# Mutating a minibinder against a bacterial prophage protein

The target is a bacterial prophage protein.

Target sequence: MLAGFNNNIVYRNDTYHVQTENGGPTNPVISTVIYRKGAVVASKKLPYADIMKDESADDTVKQLMENQHKNMIKALMSGRLNV

Starting binder sequence: SVLVLLLEDLEDLDEFGDIIAEDLPGEDREIIEFYIKQIIKLLKGLSKKNRRKILRFIQAGFSGEEFDDAEDIIEYLRLVLKLAKKFLEKEEKQ

Folding the sequences together gives this model.
């Protein structure tokens, strides 16, 4: 389990928790999940096993995580996630 | 909802590049098209099986509607190009 990204975002009077994690070598998937009141309202998974399984700590994987995290927050705030 | 183009070969990726750049300013469009063409050039050096692995990764990264502007698209494509280079290096060492 590797360090991830977390933000609380206020949108239309609700607070959303946006969490992006890297499952590491045992689960080589970048996962972003958005919660509202403890329930999952949106998610995105980016599997990288076929490409970079042994490089889960590589800076490129961290940059992919940051990019996905930022984009999911932008999508939430623009209303594109249908939450 | 999101319309998803299946990326099964390099022609699909070229068409995908046109689609994602369609409504962007000319400068941003040219940069996106440049990165797509560079990725295609690298993928030609891979077996069809391994080429498909990279194409599936590209498609997974563009799933949904999370990309808001050209800067985010360009950054993702830059990272994909970096991954493709690393993957080609590993295949050549096998």
């Amino acid at each position: 389990m590797l360090a991830g990204f977390n933000n609380n975002i206020v949108y239309r009077n609700d607070t959303y928790h946006v969490q992006t994690e890297n499952g590491g070598p045992t689960n080589p998937v970048i996962s972003t999940v958005i919660y509202r009141k403890g329930a999952v309202v949106a998610s995105k998974k980016l599997p990288y096993a076929d490409i970079m399984k042994d490089e889960s700590a590589d800076d490129t994987v961290k940059q992919l995580m940051e990019n996905q995290h930022k984009n999911m927050i932008k999508a939430l705030m623009s209303g594109r996630l249908n939450v | 909802s999101v319309l998803v183009l299946l990326l099964e070969d390099l022609e699909d990726l070229d068409e995908f590049g046109d689609i994602i750049a369609e409504d962007l300013p000319g400068e941003d469009r040219e940069i996106i098209e440049f990165y797509i063409k560079q990725i295609i050039k690298l993928l030609k050096g891979l077996s069809k099986k391994n080429r498909r692995k990279i194409l599936r990764f590209i498609q997974a990264g563009f799933s949904g509607e999370e990309f808001d502007d050209a800067e985010d698209i360009i950054e993702y494509l830059r990272l994909v190009l970096k991954l493709a280079k690393k993957f080609l290096e590993k295949e050549e060492k096998q």

All structures and changes in binding described here are computed, with none measured in the laboratory.

Problem 1. Do the binder mutations A60V, S63Y, Y76F and K86D together compromise recognition of the target? Solution. Yes, predicted recognition is severely compromised, and the starting design remains the reference for comparison. In that design, A60 grazes target K44, L46 and P47, S63 makes a backbone hydrogen bond to target K44, Y76 rests on target L64, and K86 forms a salt bridge with target D58. The mutant cannot be placed reliably on the target, and no single mutation can be blamed.

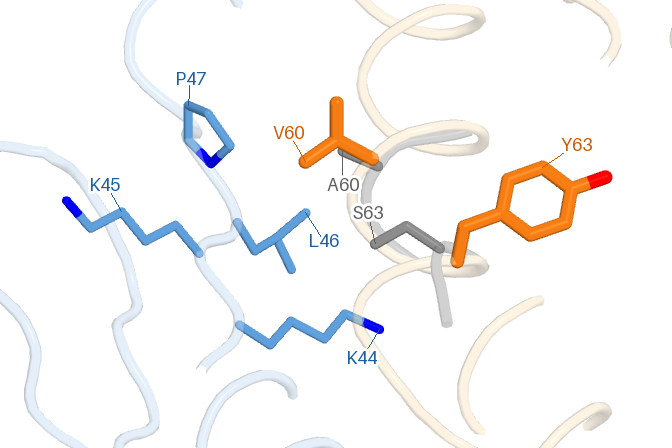
A60V and S63Y are laid onto the reference pose near target K44, L46 and P47, with old side chains gray, new ones orange and target residues blue. Dashes in these pictures mark polar contacts in a single prediction; only those that persist from model to model count as bonds in the text.

Problem 2. Answer with up, down or flat: how does D68Q affect predicted binding? Solution. Up, and this mutant becomes the reference. The binder's loop residue D68 lies against target K74 and forms a salt bridge with target R80. The longer, neutral Q68 only brushes R80. Elsewhere, binder K86 gains a hydrogen bond to target T60, while binder F67 leaves target N71. These contacts do not readily explain the gain.

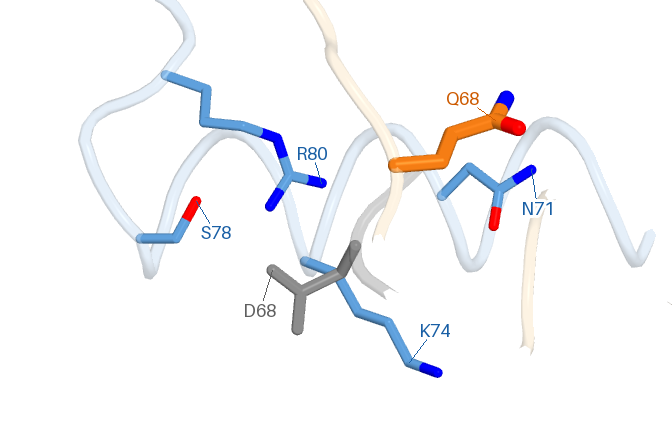
D68Q is shown with target N71, K74, S78 and R80.

Problem 3. Would you keep the K82N mutant or drop it? Solution. Drop it; predicted binding suffers. K82, on binder helix 4, just reaches target T60 and Q63, whereas N82 holds no lasting contact. Lysine's length or charge may contribute more than so faint a contact suggests.

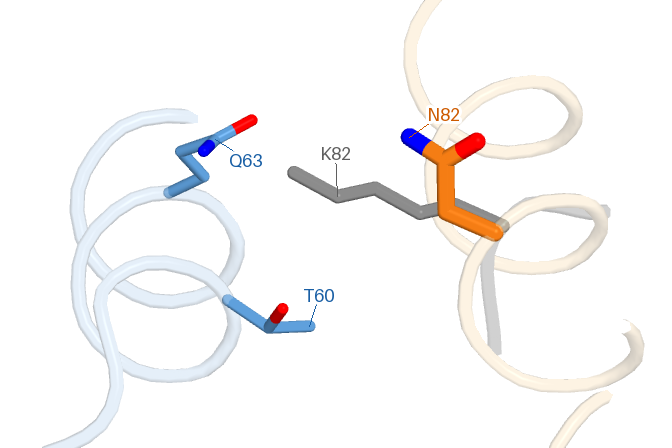
K82N is shown with target T60 and Q63.

Problem 4. Do E66D, Y76D, L79N and K86Y together reduce the binder's affinity for the target? Solution. Yes, predicted affinity falls sharply, and the reference stands. The binder's loop residue E66 touches target M72 and pairs with target K44. On helix 4, Y76 meets target L64, L79 covers target Q63, L64 and N67, and K86 bonds with target D58 and T60. The mutant has no dependable bound model. Putting polar side chains against target L64 is a plausible cost, although the mutations are not tested separately.

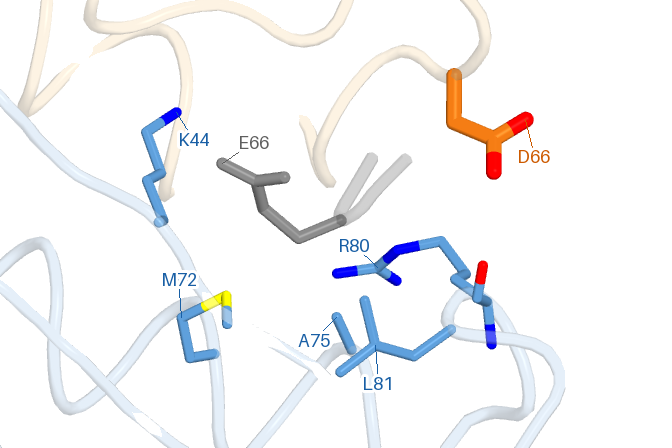
E66D is laid onto the reference pose near target K44, M72, R80 and L81.

Problem 5. Does D69N compromise recognition of the target? Solution. Yes, modelled recognition weakens, so D69 stays. In the reference, this binder loop residue skims target K74 and R80, while N69 makes no persistent contact. Since the two side chains are similar in size, the likely loss is the attraction of a negative charge to those basic residues.

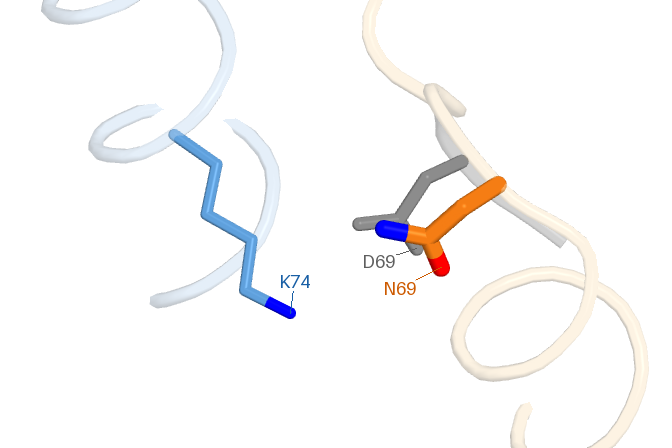
D69N is shown with target K74.

Problem 6. Up, down or flat: where does predicted binding go with K53D, F57K, E66R and F67L? Solution. Far down, and none is carried forward. In the reference, binder K53 leans on target D50, and its helix 3 neighbour F57 sits against target L46, Y48, I51 and L64. In the loop, E66 pairs with target K44, and F67 grazes target R80. No trustworthy pose emerges for the mutant. D53 and R66 could each face a like charge, and K57 would bring a charge to a hydrophobic patch, but their separate costs are unknown.

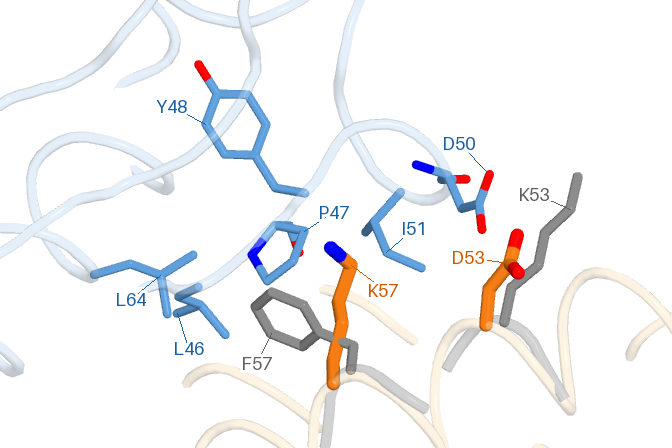
F57K and K53D are laid onto the reference pose near target L46, Y48, D50, I51 and L64.

Problem 7. Would you keep K90R or drop it? Solution. Keep it; predicted binding improves, and the reference now carries D68Q and K90R. On binder helix 4, K90's salt bridge with target E55 gives way to a hydrogen bond from R90 to the backbone of target I51. Binder R78 also gains a hydrogen bond to target Q63, while binder K86 loses its bond to target T60. Arginine's longer reach may help in this setting, though the benefit could lie in the shifts elsewhere.

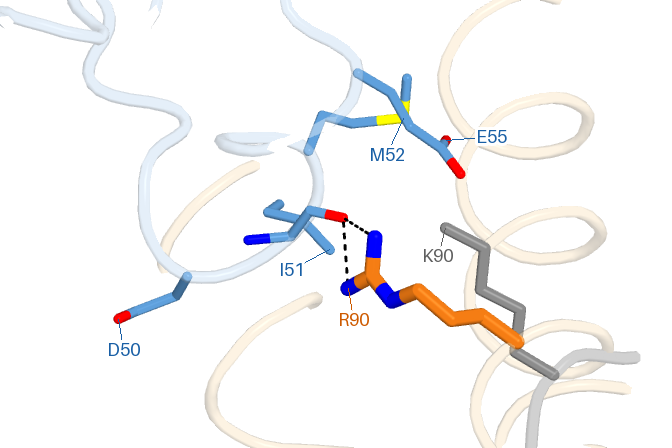
K90R is shown with target D50, I51, M52 and E55.

Problem 8. Does S63G reduce the binder's affinity for the target? Solution. Yes, computed affinity decreases, so S63 is retained. This binder loop residue makes a backbone hydrogen bond to target K44, which G63 scarcely contacts. Binder R78 loses its bond to target Q63, although binder L83 gains contact with target T60. Glycine has the backbone groups needed for the same bond, so its greater flexibility may be what unsettles the loop.

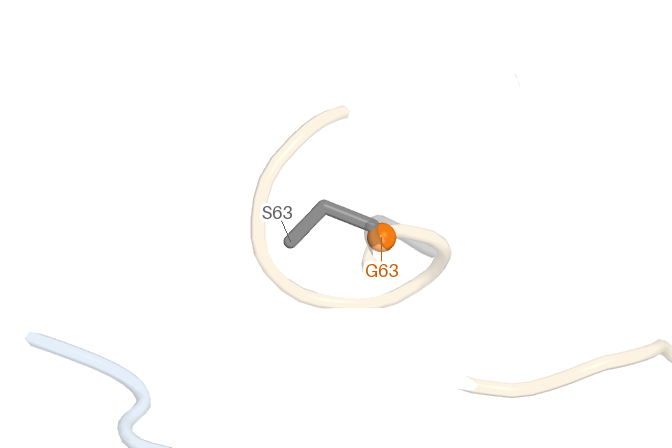
S63G is shown with no target residue near enough to draw.

Problem 9. Does E65D compromise recognition of the target? Solution. No, predicted recognition is about the same, and the reference keeps E65. In the binder loop, E65 lightly touches target A75, while the shorter D65 makes a backbone hydrogen bond to target R80. A new hydrogen bond in a model evidently need not bring a net benefit.

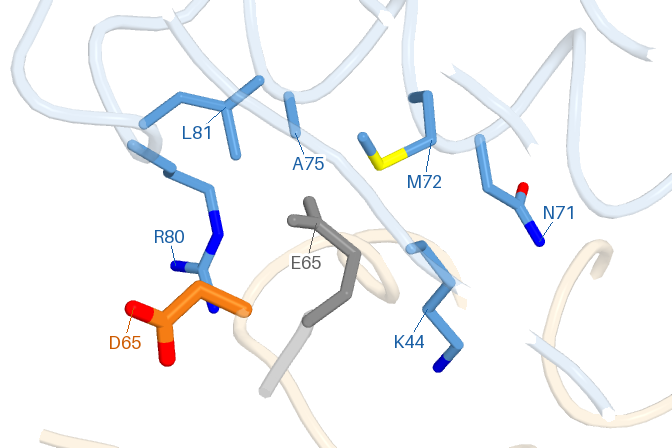
E65D is shown with target K44, M72, A75, R80 and L81.

Problem 10. Up, down or flat: how do G61S, F67I, D72S and L83F together affect predicted binding? Solution. Down, and the reference is unchanged. On binder helix 3, S61 preserves glycine's backbone bond to target K44, but in the loop I67 meets target N71 more faintly than F67 does. On helix 4, S72 trades aspartate's salt bridges with target K70 and K74 for a hydrogen bond to target N71. The bulkier F83 keeps target I51 and M52 and adds T60 and L64, while binder F57 loses target Y48. The lost salt bridges may matter, but new ones form elsewhere, and the cause is unresolved.

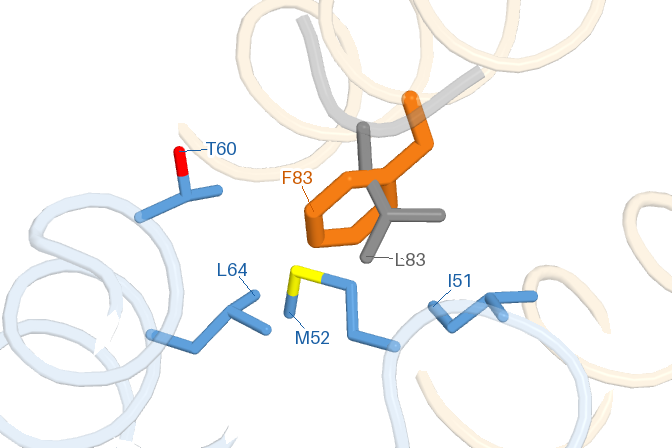
L83F is shown with target I51, M52, T60 and L64.

Problem 11. Would you keep the L79I mutant or drop it? Solution. Drop it; binding is predicted to suffer. On binder helix 4, L79 fits against target Q63, L64 and N67, and I79 no longer reaches N67. Binder I54, R78 and R90 also lose contacts, while binder K82, L83 and K86 gain them with target T60. Isoleucine branches closer to the backbone, which may change how the helix seats even though it is similarly hydrophobic.

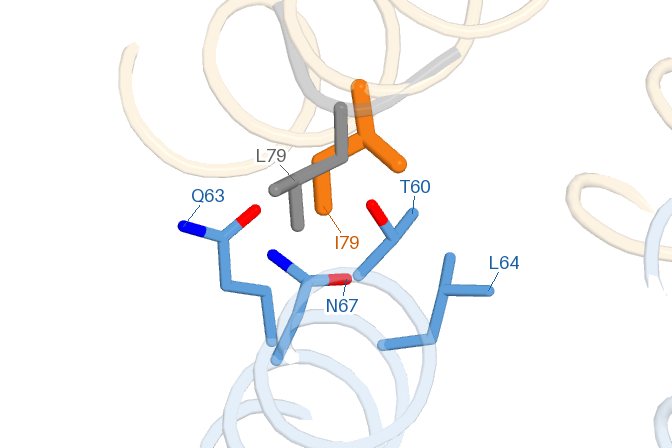
L79I is shown with target T60, Q63, L64 and N67.

Problem 12. Do K53R, F57Y, F67V and L79F together reduce affinity for the target? Solution. Yes, expected affinity drops steeply, and all are discarded. In the reference, binder K53 contacts target D50, F57 covers the hydrophobic patch around target L46 and I51, F67 meets target N71, and L79 lies along target Q63, L64 and N67. The mutant's placement is uncertain. Enlarging both F57 and L79 might crowd their shared partner, target L64, but this remains a guess.

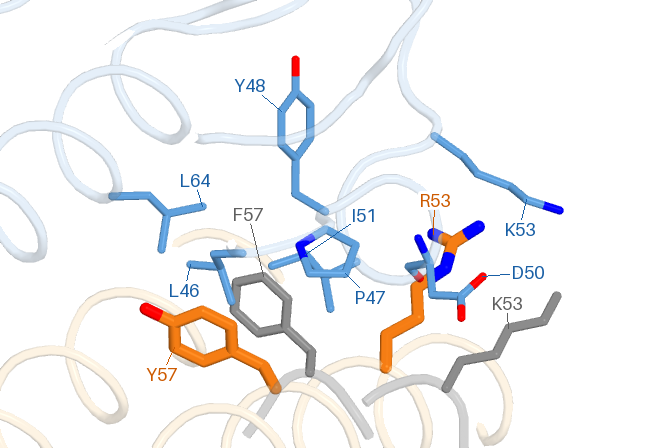
F57Y and K53R are shown with target L46, Y48, D50, I51 and L64.

Problem 13. Does R78Q compromise recognition of the target? Solution. Yes, recognition is predicted to decline, so R78 stays. From binder helix 4, R78 hydrogen-bonds to target Q63, while Q78 finds no stable partner, perhaps because it is too short. Binder I54 also loses target I51. New contacts from binder E75 to target N67 and K70 apparently do not compensate.

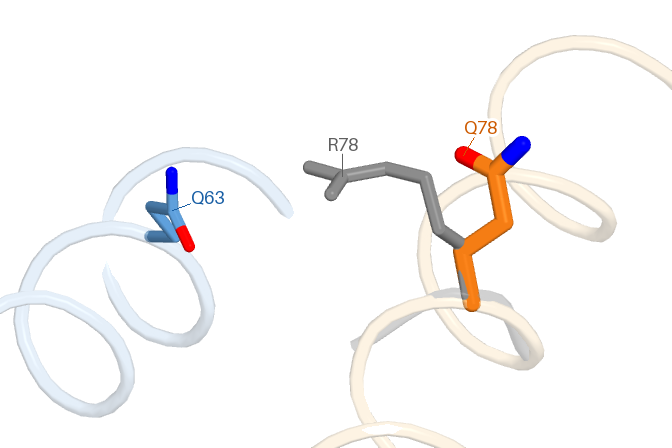
R78Q is shown with target Q63.

Problem 14. Up, down or flat: how does D72E affect predicted binding? Solution. Down by a large margin, and the reference keeps D72. This binder helix 4 residue forms salt bridges with target K70 and K74 and nestles against target N71 and K74. E72 keeps that packing but pairs with target K74 and R80. Binder R56 gains a salt bridge with target D50, and binder I54 loses target I51. With charge unchanged, the extra methylene probably puts the carboxylate in a less suitable place, though the contacts hardly explain so large a loss.

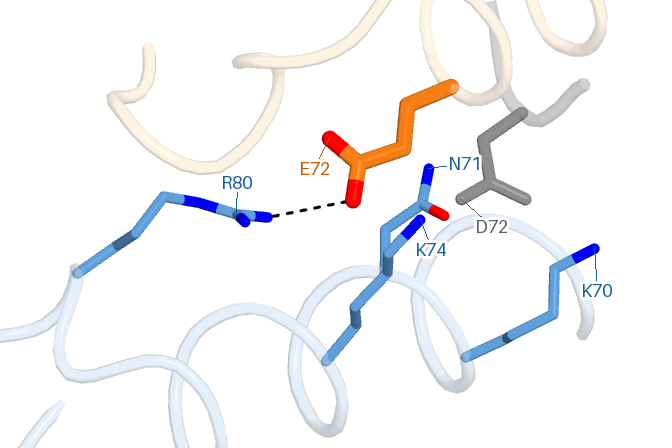
D72E is shown with target K70, N71, K74 and R80.

Problem 15. Would you keep or drop a mutant combining E65I, E66A, Q68E and L83I? Solution. Keep it; predicted binding improves, and it becomes the reference. In the binder loop, E65 and E66 only graze target A75 and R80, respectively. I65 instead settles on hydrophobic target M72 and L81 and makes a backbone hydrogen bond to target K44, while A66 makes one to target N71.

In the outgoing reference, binder Q68 engages target K74, S78 and R80. E68 keeps the K74 packing and S78 hydrogen bond, loses a bond to the K74 backbone, and adds a backbone bond to target N71 and a salt bridge with R80. On helix 4, I83 keeps target I51 and exchanges M52 for T60. Binder E71 and E75 gain salt bridges with target K74 and K70, while binder R78 loses target Q63. A better-seated loop is a reasonable explanation, but no mutation can take the credit alone.

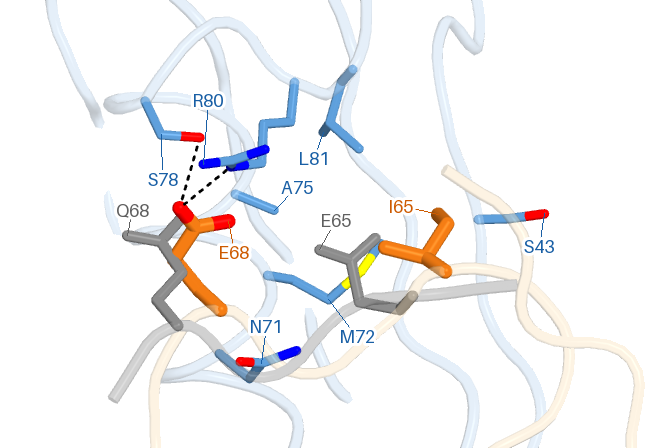
Q68E and E65I are shown with target N71, M72, S78, R80 and L81.

Problem 16. Does R90E reduce the binder's affinity for the target? Solution. No, predicted affinity holds roughly steady, and R90 stays. In this reference, R90 on binder helix 4 no longer has a consistent target contact, and E90 merely brushes target K53. That may be why reversing the charge matters so little here.

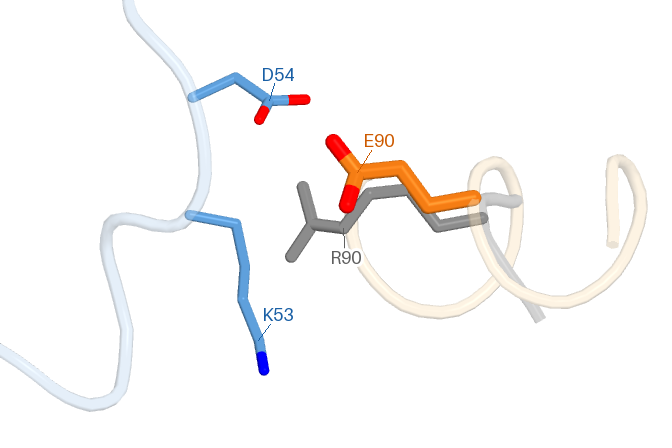
R90E is shown with target K53 and D54.

The best design overall is mutant 15, which is predicted to bind far better than the start and has a confidently modelled interface. Relative to the start, it carries E65I, E66A, D68E, L83I and K90R.

Final binder sequence: SVLVLLLEDLEDLDEFGDIIAEDLPGEDREIIEFYIKQIIKLLKGLSKKNRRKILRFIQAGFSGIAFEDAEDIIEYLRLVLKIAKKFLEREEKQ

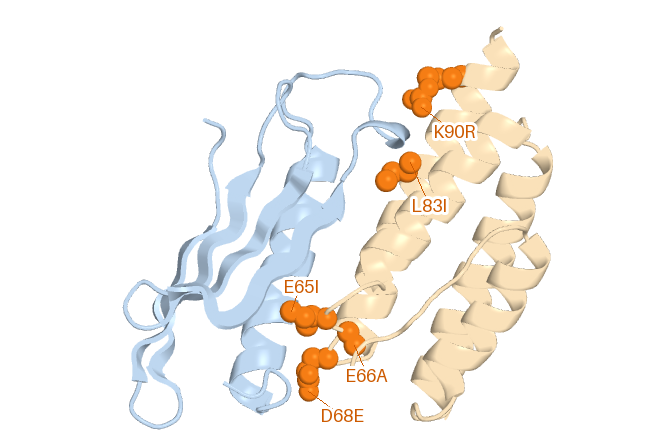
The whole final complex is shown with the target pale blue, the binder pale orange and the side chains that differ from the start as orange spheres.

The predictions favor a binder that covers the target's L46, Y48, I51 and L64 patch with hydrophobic side chains, here F57, Y76, L79, I83 and F87. Shape counts, since leucine is preferred to isoleucine at binder position 79. The other residues in this group are supported only by contacts or combined mutations.

Facing target K70, K74 and R80, the predictions favor acidic binder residues, especially aspartate at 69 and 72, accompanied by E68, E71 and E75. The best loop also has hydrophobic I65 against target M72 and L81, a small A66, and backbone hydrogen bonds to target K44 and N71. Binder S63, R78 and K82 are worth retaining despite lacking firm contacts in the final model, while position 90 tolerates either charge in the final design.

The changes to avoid, by these predictions, are lengthening binder D72, neutralizing D69, putting glycine at 63, and replacing R78 or K82 with shorter amides. Combinations that place charged, polar or bulkier side chains at binder positions 57 and 79 also fare poorly.